Editing a nanobody against a bacterial GAF domain-containing protein

An arginine in a loop of the target, a bacterial GAF domain-containing protein, met the starting nanobody in two ways: its backbone took part in hydrogen bonds while its side chain formed a salt bridge. Every structure and every effect on binding described here was predicted by computation, not measured.

Target sequence: MATSAFSALMNVSQLLLEKGFEPGNVTSALGQVGAALDVDRVYIFENSTAPDGKLLCSQRYEWTAASASAQQDNPELRDVPYDEVMPSWVEPLSSGRVLKGAPRDFPSPARELLESQDIRSLLVCPIMLCGEWWGFVGFDDCRTERTWPGEESHVLQALSNALAGSLRHARLRNTLNSVQTQLRGIIERCAATTS

Starting nanobody sequence: EVQLVESGGGVVQPGRSLRLSCAASGFPFHLYAMHWVRQAPGKGLEWIGNINRHGETNYNPSLKSLVTISRDDSTNTLYLQMNSLRAEDTAIYYCARNIPGLKPTPGTENLDYWGKGTLVTVSS

This is the structural model for those sequences.
């Protein structure tokens, strides 16, 4: 398991470095690590802010083992308000700390939400982008109350770092493209005006 | 304590319209998807439709043109509007809560709390 997880992490890090943060690459990365650790789900949630300033999260990517229930396209996992559903998650995750436990370790309504997903134990790591709390990646065990030994926690943290690196690269590339488009527009306007 | 209380049932003539209400208490209603289900005399349960916490609705295809589900999160109330009522619409109508976090799907498998129902009788 530890050797297989290390190999999966190396492959995933290389995949994300070479191919970038694209849906197929991300889902493949989740699946390789998830299978290597024999977990039931691996998922990524992205944070957002509502117009009124409320902090939300939405599931963007998911891999499920063949025996687990998929939650993709579940509207209940879109725009989930942290302060009403899982307020105890905000401080540790925004500070870069890992969360783990069983549903009974969390107050309602998070407990009921986790129980409804057949979760027996979960491990959640924030995705931090240069100090910005972008979202989180997590493992679900739906079969046992897994304790998540330090080695497994380190695998999730390493996966989170690889995802953050890929996200940072995609963000930088998009910023460069936007600046180039704006500059091209200015040049065209100046040429039209002086001609 | 989770409570769901249906109201608005009664005897109504064929062709008329009727709006049922479901008053919810004991849970944060605005975070939950909700369903309507009915049971005609001597028949099994028939799923009518649902509404998720974002206000998006799904309906039993056989009833889609006849019913509308809505919610008012400020009053913790779920509604069922029924139009052009027929004798076969005679049933006990139940509201039910979707198990938190589960995708709202057609049918009754993922429902954790039910009201006691309100009887609608369509009769001349």
């Amino acid at each position: 398991m530890a050797t297989s997880a290390f190999s999966a992490l190396m492959n995933v890090s290389q995949l994300l470095l070479e191919k970038g943060f694209e849906p197929g690459n991300v889902t493949s990365a989740l699946g390789q690590v998830g299978a290597a650790l024999d977990v039931d789900r691996v998922y990524i949630f992205e944070n957002s802010t509502a117009p009124d300033g409320k902090l939300l999260c939405s599931q963007r990517y998911e891999w499920t083992a063949a025996s687990a229930s998929a939650q993709q396209d579940n509207p209940e996992l879109r725009d989930v308000p942290y302060d009403e559903v899982m307020p105890s998650w905000v401080e540790p995750l925004s500070s870069g700390r890992v969360l783990k436990g069983a549903p009974r370790d969390f107050p309602s309504p998070a407990r009921e939400l986790l129980e409804s997903q057949d979760i027996r134990s979960l491990l959640v790591c924030p995705i931090m982008l240069c100090g910005e709390w972008w979202g989180f990646v997590g493992f679900d065990d739906c079969r046992t109350e897994r304790t998540w030994p330090g080695e497994e926690s380190h695998v999730l943290q390493a996966l989170s770092n690889a995802l953050a690196g890929s996200l940072r690269h995609a963000r930088l590339r998009n910023t460069l493209n936007s600046v180039q488009t704006q500059l091209r527009g200015i040049i065209e306007r100046c040429a039209a005006t002086t001609s | 304590e989770v409570q769901l209380v249906e109201s608005g049932g009664g005897v109504v003539q064929p062709g008329r319209s009727l709006r049922l209400s479901c008053a919810a208490s004991g849970f944060p209603f605005h975070l939950y998807a909700m369903h309507w289900v009915r049971q005609a005399p001597g028949k099994g349960l028939e799923w009518i439709g649902n509404i998720n916490r974002h206000g998006e609705t799904n309906y039993n295809p056989s009833l889609k043109s006849l019913v509308t589900i809505s919610r008012d999160d400020s009053t913790n109330t779920l509604y069922l509007q029924m139009n052009s009522l027929r004798a076969e619409d005679t049933a006990i109508y139940y509201c039910a809560r979707n198990i938190p976090g589960l995708k709202p799907t057609p049918g009754t498998e993922n429902l954790d709390y039910w009201g006691k129902g309100t009887l609608v009788t369509v009769s001349s």

Residues are numbered sequentially along each chain, not by an antibody scheme. The arginine was target R78, and the binder's CDR2 engaged its loop through R53, H54 and E56. In CDR1, H30 and L31 lay against target E84. CDR3, from I99 to P104, spanned the target's loop residues N74 to E76 and its helical residues E112 and S116. Each mutant was made from the best design so far, called the working design, and compared with it.

When G101M was introduced into CDR3, the prediction was tighter binding. Glycine had offered only a backbone hydrogen bond to target N74. Methionine kept that bond and laid its side chain against target L77 and V80, so it probably helped by covering nonpolar surface that glycine could not reach. G101M entered the working design.

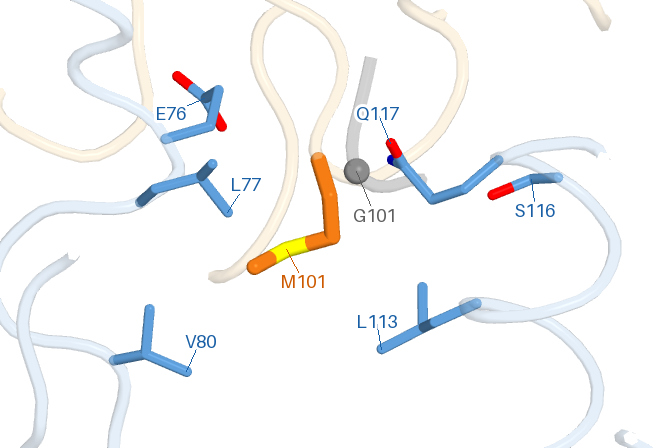
G101M is shown with the old side chain in gray, the new one in orange, and target E76, L77, V80, L113, S116 and Q117 in blue. In every panel, a dashed line is a polar contact in that particular model; the text follows the consensus of the predictions, so the two can differ.

For H54D in CDR2, the computed binding outlook was strongly negative. Histidine had rested against target P75 and R78 and hydrogen-bonded to their backbones, whereas the mutant could not be placed reliably on the target. A short, charged aspartate may have been unable to replace the ring's packing.

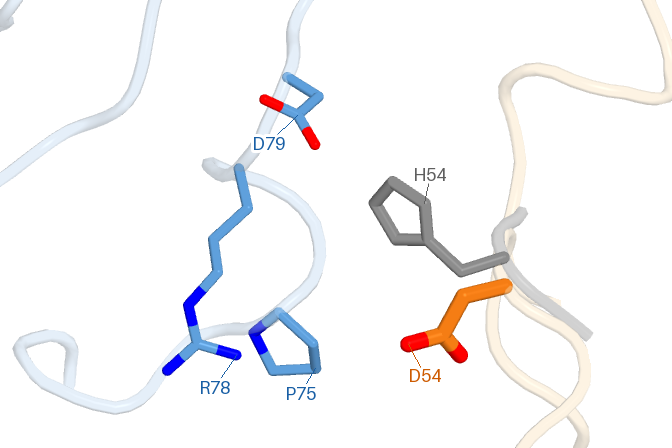
H54D is shown with target P75, R78 and D79.

With A33K in CDR1, the binder was predicted to bind much less readily. Alanine had only grazed target E76. Although a lysine might seem a natural partner for that acid, no dependable binding pose emerged, perhaps because there was no room for a long side chain.

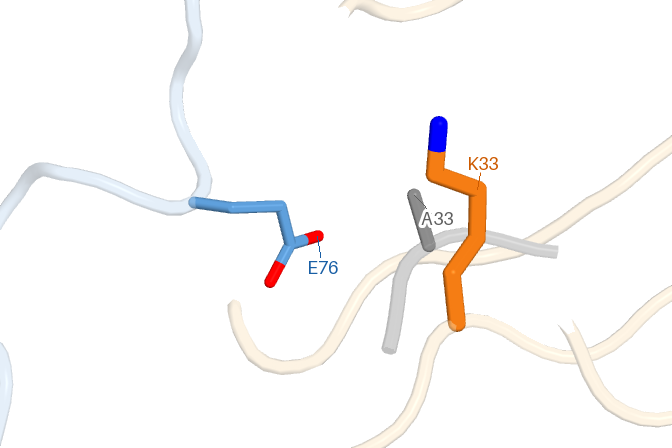
A33K is shown beside target E76.

For modelled binding, K103T in CDR3 was harmful. Lysine had leaned on target N74 and made a backbone hydrogen bond to Q71. With threonine, that bond moved to N74 and the packing extended to P75, but binder N52, P100 and P104 each lost a contact. The branched side chain may have unsettled the surrounding fit.

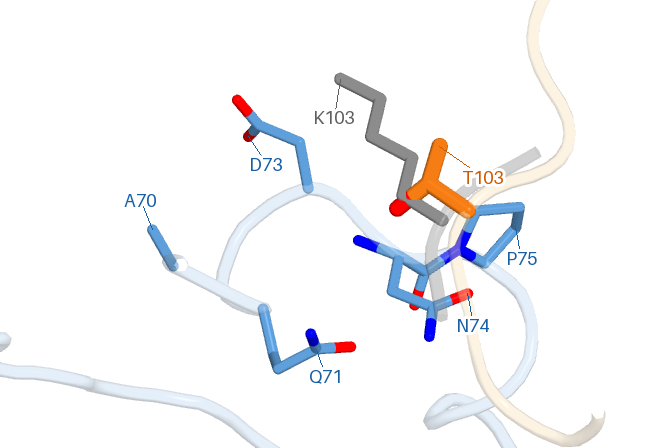
K103T is shown with target A70, Q71, D73, N74 and P75.

Introducing L31I into CDR1 gave looser predicted binding. In the working design, leucine lay against target P81 and V85, while isoleucine met E84 instead. Moving the branch point closer to the backbone thus exchanged nonpolar partners for a charged one, probably a poorer match for a hydrocarbon side chain.

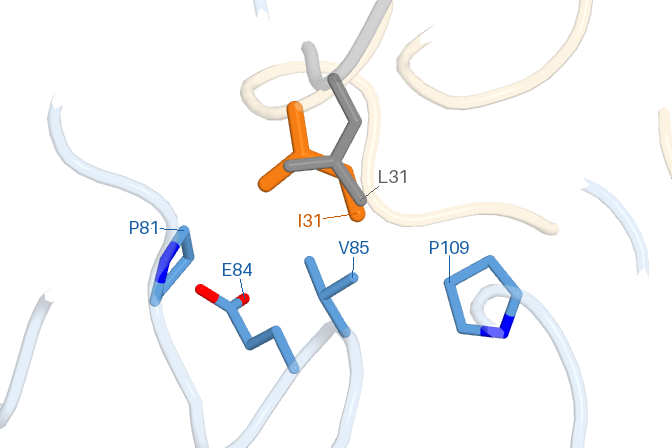
L31I is shown among target P81, E84, V85 and P109.

The predicted outlook for A33Y was very unfavorable. Where alanine had lightly brushed target E76, tyrosine left the nanobody without a convincing placement. An aromatic ring had now fared like lysine, which suggested that size was the shared problem.

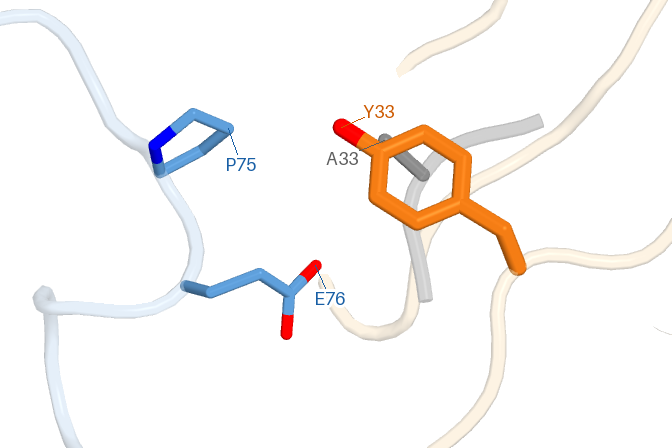
A33Y is shown beside target P75 and E76.

Carrying E56V in CDR2, the binder was expected to bind far less readily. Glutamate had formed the salt bridge with target R78, and valine made no lasting contact in its place. Nearby, binder H54 also lost its packing against target P75 and R78, so the charge pair may have helped to seat its neighbors.

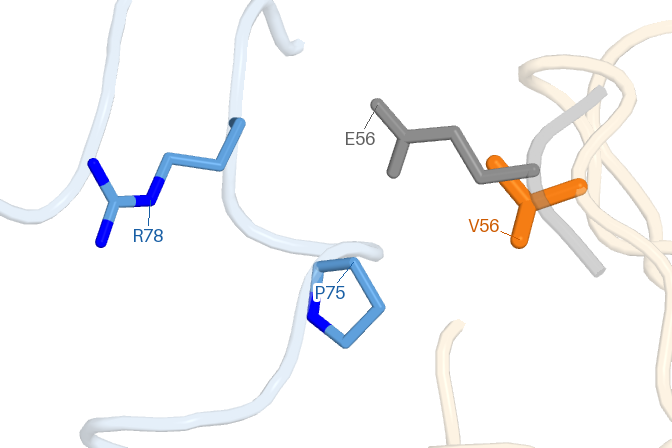
E56V is shown with target P75 and R78.

For predicted binding, L102H in CDR3 made little difference. Leucine, which had rested on target S116 at the start, only skimmed the surface in the working design. Histidine added a hydrogen bond to the S116 backbone, but the cost of taking polar groups out of water may have offset it. The working design kept leucine.

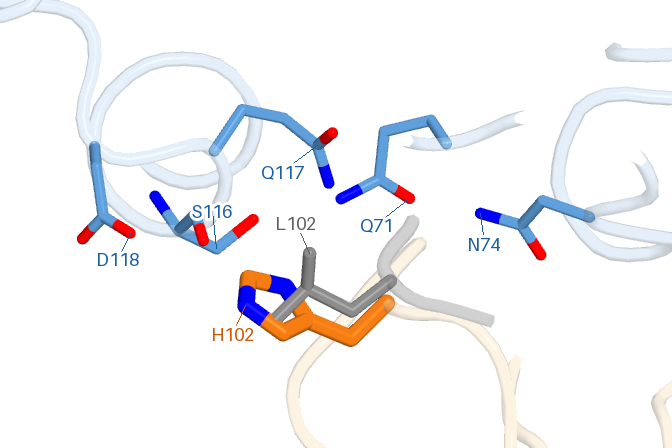
L102H is shown with target Q71, N74, S116, Q117 and D118.

When R53E was introduced into CDR2, the prediction was much looser binding. Arginine had hydrogen-bonded to the backbones of target E76, R78 and D79, and the mutant had no trustworthy pose. Glutamate cannot donate such bonds, and its charge was probably unwelcome beside the target's acidic E76 and D79.

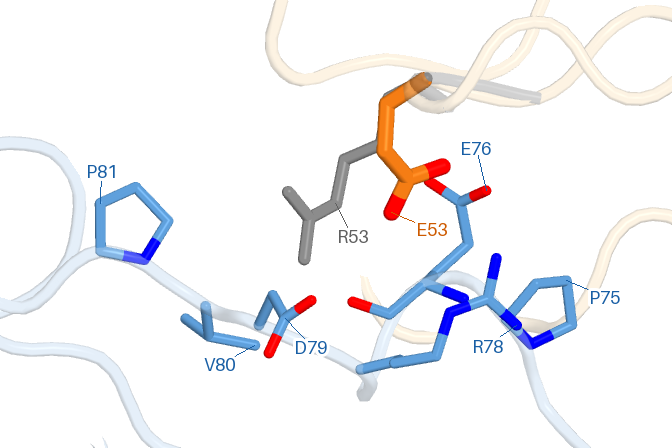
R53E is shown laid onto the earlier design's pose, with target residues P75 to P81.

The modelled outlook for H54Y was strongly negative. Histidine's contacts with target P75 and R78 gave way to an uncertain placement of the nanobody, as they had with aspartate. A ring alone was apparently not enough, and the position may have depended on histidine's particular size and hydrogen-bonding geometry.

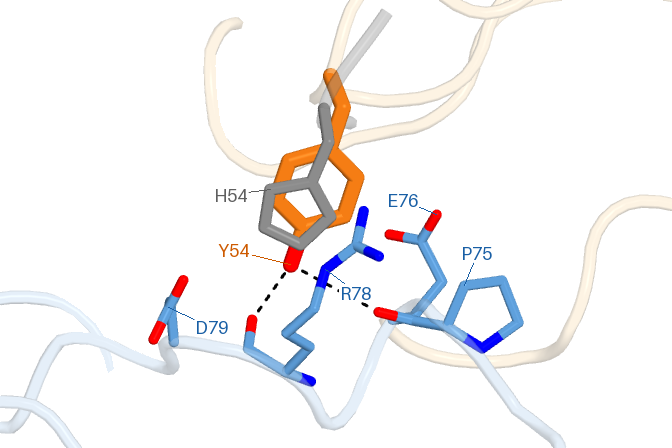
H54Y is shown with target P75, E76, R78 and D79.

With E56D, the binder was predicted to bind less readily. Aspartate preserved the salt bridge to target R78, yet binder N52, I99 and P100 lost their packing against target P75, S116 and L113, respectively. Reaching the same arginine with a side chain one carbon shorter may have pulled the binder out of position. The penalty was milder than for valine, consistent with the charge still contributing.

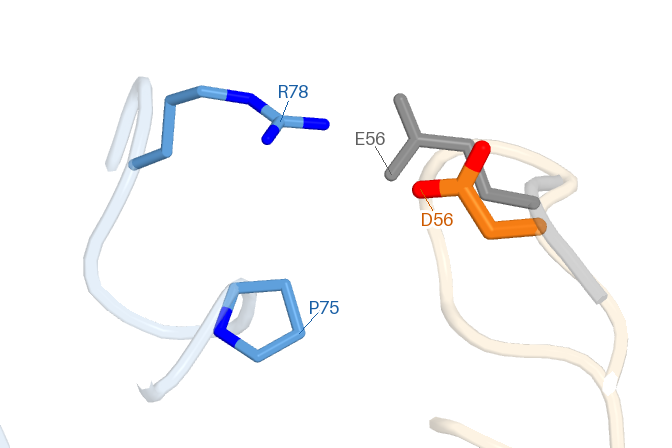
E56D is shown with target P75 and R78.

For computed binding, A33L was very harmful. Leucine made no more than alanine's glancing contact with target E76. Contacts shifted elsewhere, with CDR3 gaining some packing while binder L31, N52 and R53 lost some. Charged, aromatic and aliphatic replacements had all fared badly here, making added bulk the likeliest cause.

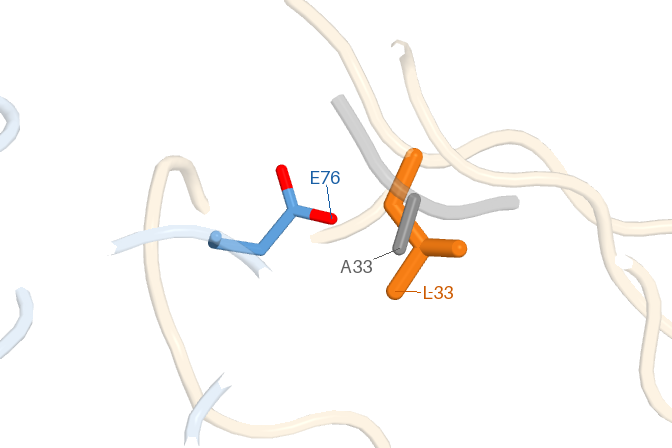
A33L is shown beside target E76.

Introducing E56F led to much weaker predicted binding. The edit removed the acid that had paired with target R78, and no reliable pose was found. Aromatic rings can stack against arginine, but the variants at this position pointed to a need for negative charge at glutamate's reach.

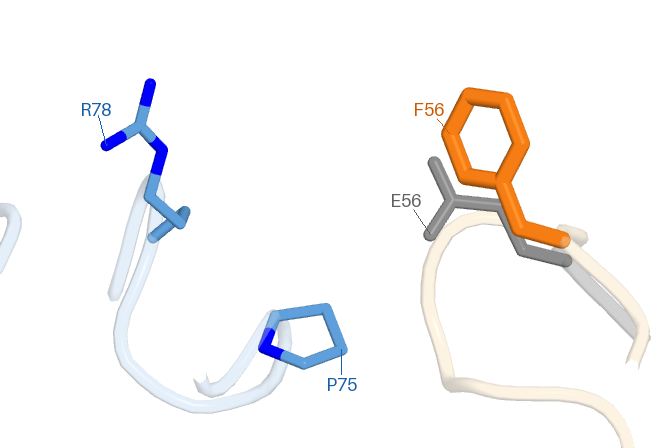
E56F is shown with target P75 and R78.

For R53Y, the computed outlook was very poor. Arginine had gripped the target backbone at E76, R78 and D79, while the tyrosine mutant found no well-defined position. Because tyrosine is neutral, charge repulsion could not explain both this result and R53E. Losing arginine's positive, hydrogen-donating tip could.

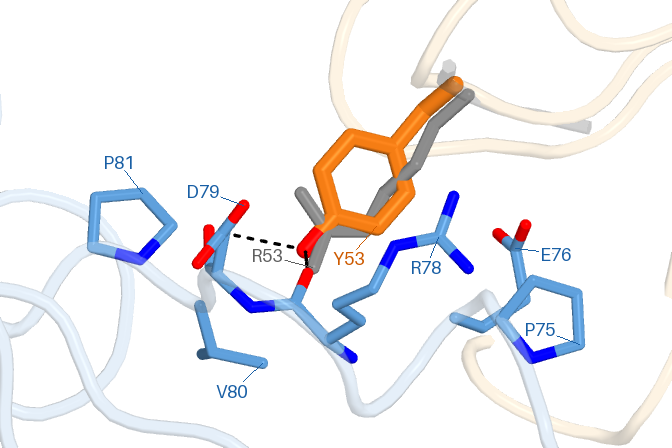
R53Y is shown with target residues P75 to P81.

Carrying L102K, the binder was predicted to bind more readily. Leucine had hovered at the edge of a polar patch that included target Q71, N74, S116 and Q117. Lysine reached target D118 and formed a salt bridge, leaving the other contacts unchanged. Its length and full positive charge probably supplied what leucine and histidine had not. L102K joined G101M in the working design.

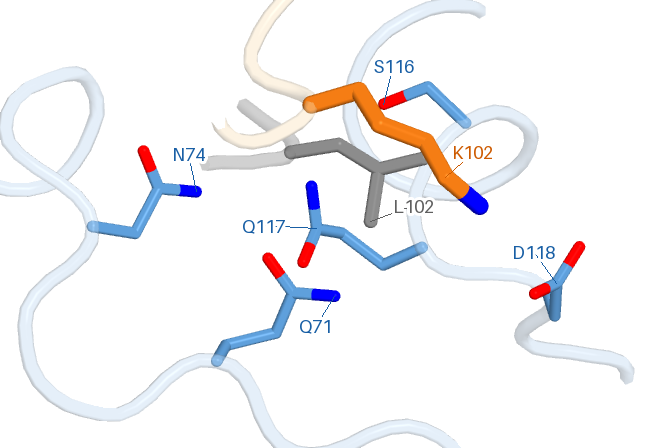
L102K is shown with target Q71, N74, S116, Q117 and D118.

For modelled binding, P100F in CDR3 was beneficial. Phenylalanine retained proline's backbone hydrogen bond to target S116 and spread its ring against V85, P109, E112 and L113. The gain probably came from covering this largely nonpolar patch on the target's helices more fully than the small proline could. P100F was carried forward.

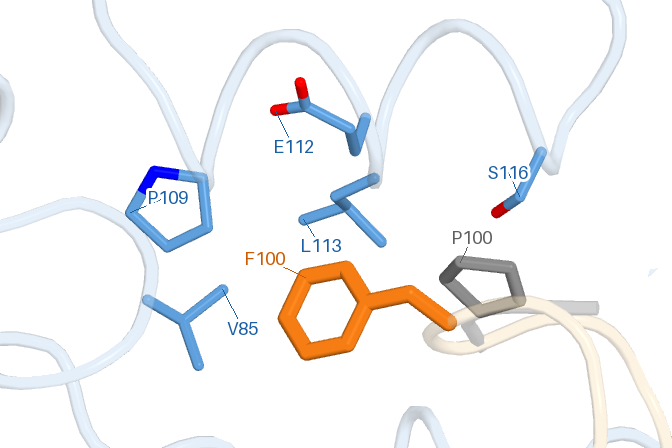
P100F is shown among target V85, P109, E112, L113 and S116.

The best design overall combined G101M, L102K and P100F. Its predicted binding was far better than that of the starting nanobody, and its interface was modelled with confidence.

Final nanobody sequence: EVQLVESGGGVVQPGRSLRLSCAASGFPFHLYAMHWVRQAPGKGLEWIGNINRHGETNYNPSLKSLVTISRDDSTNTLYLQMNSLRAEDTAIYYCARNIFMKKPTPGTENLDYWGKGTLVTVSS

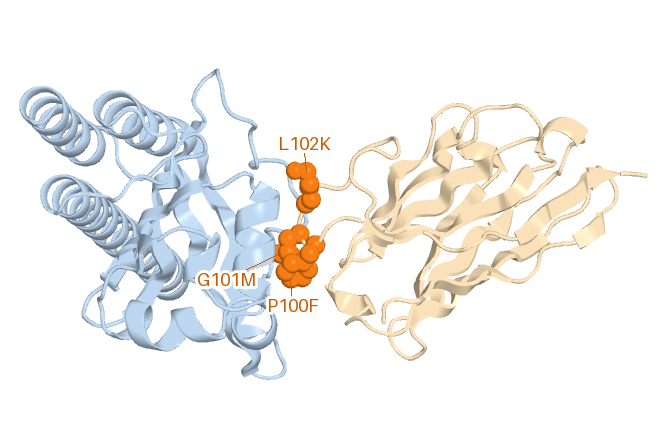
The whole final complex is shown with the target in pale blue, the binder in pale orange, and the side chains that differ from the start as orange spheres.

Against this target, the predictions favored large nonpolar side chains at binder positions 100 and 101. In the final complex, F100 covered the helical patch around target V85, P109 and L113, while M101 lay against E76, V80 and L113. Position 102 favored a long, positive side chain near target D118. That salt bridge was not a fixed feature, however, since K102 hydrogen-bonded to the backbone of target S116 instead in the final model.

Around target R78, the predictions favored the polar side chains already present in CDR2: arginine at 53 to bond with the loop's backbone, histidine at 54 to combine packing with hydrogen bonds, and glutamate at 56 for the salt bridge. They also preferred a small alanine at 33, leucine over isoleucine at 31, and lysine over threonine at 103. Binder H30 and P104 contacted the target too, but were never varied. The changes predicted to be most worth avoiding were adding bulk at 33, replacing R53 or H54, and removing the negative charge at 56.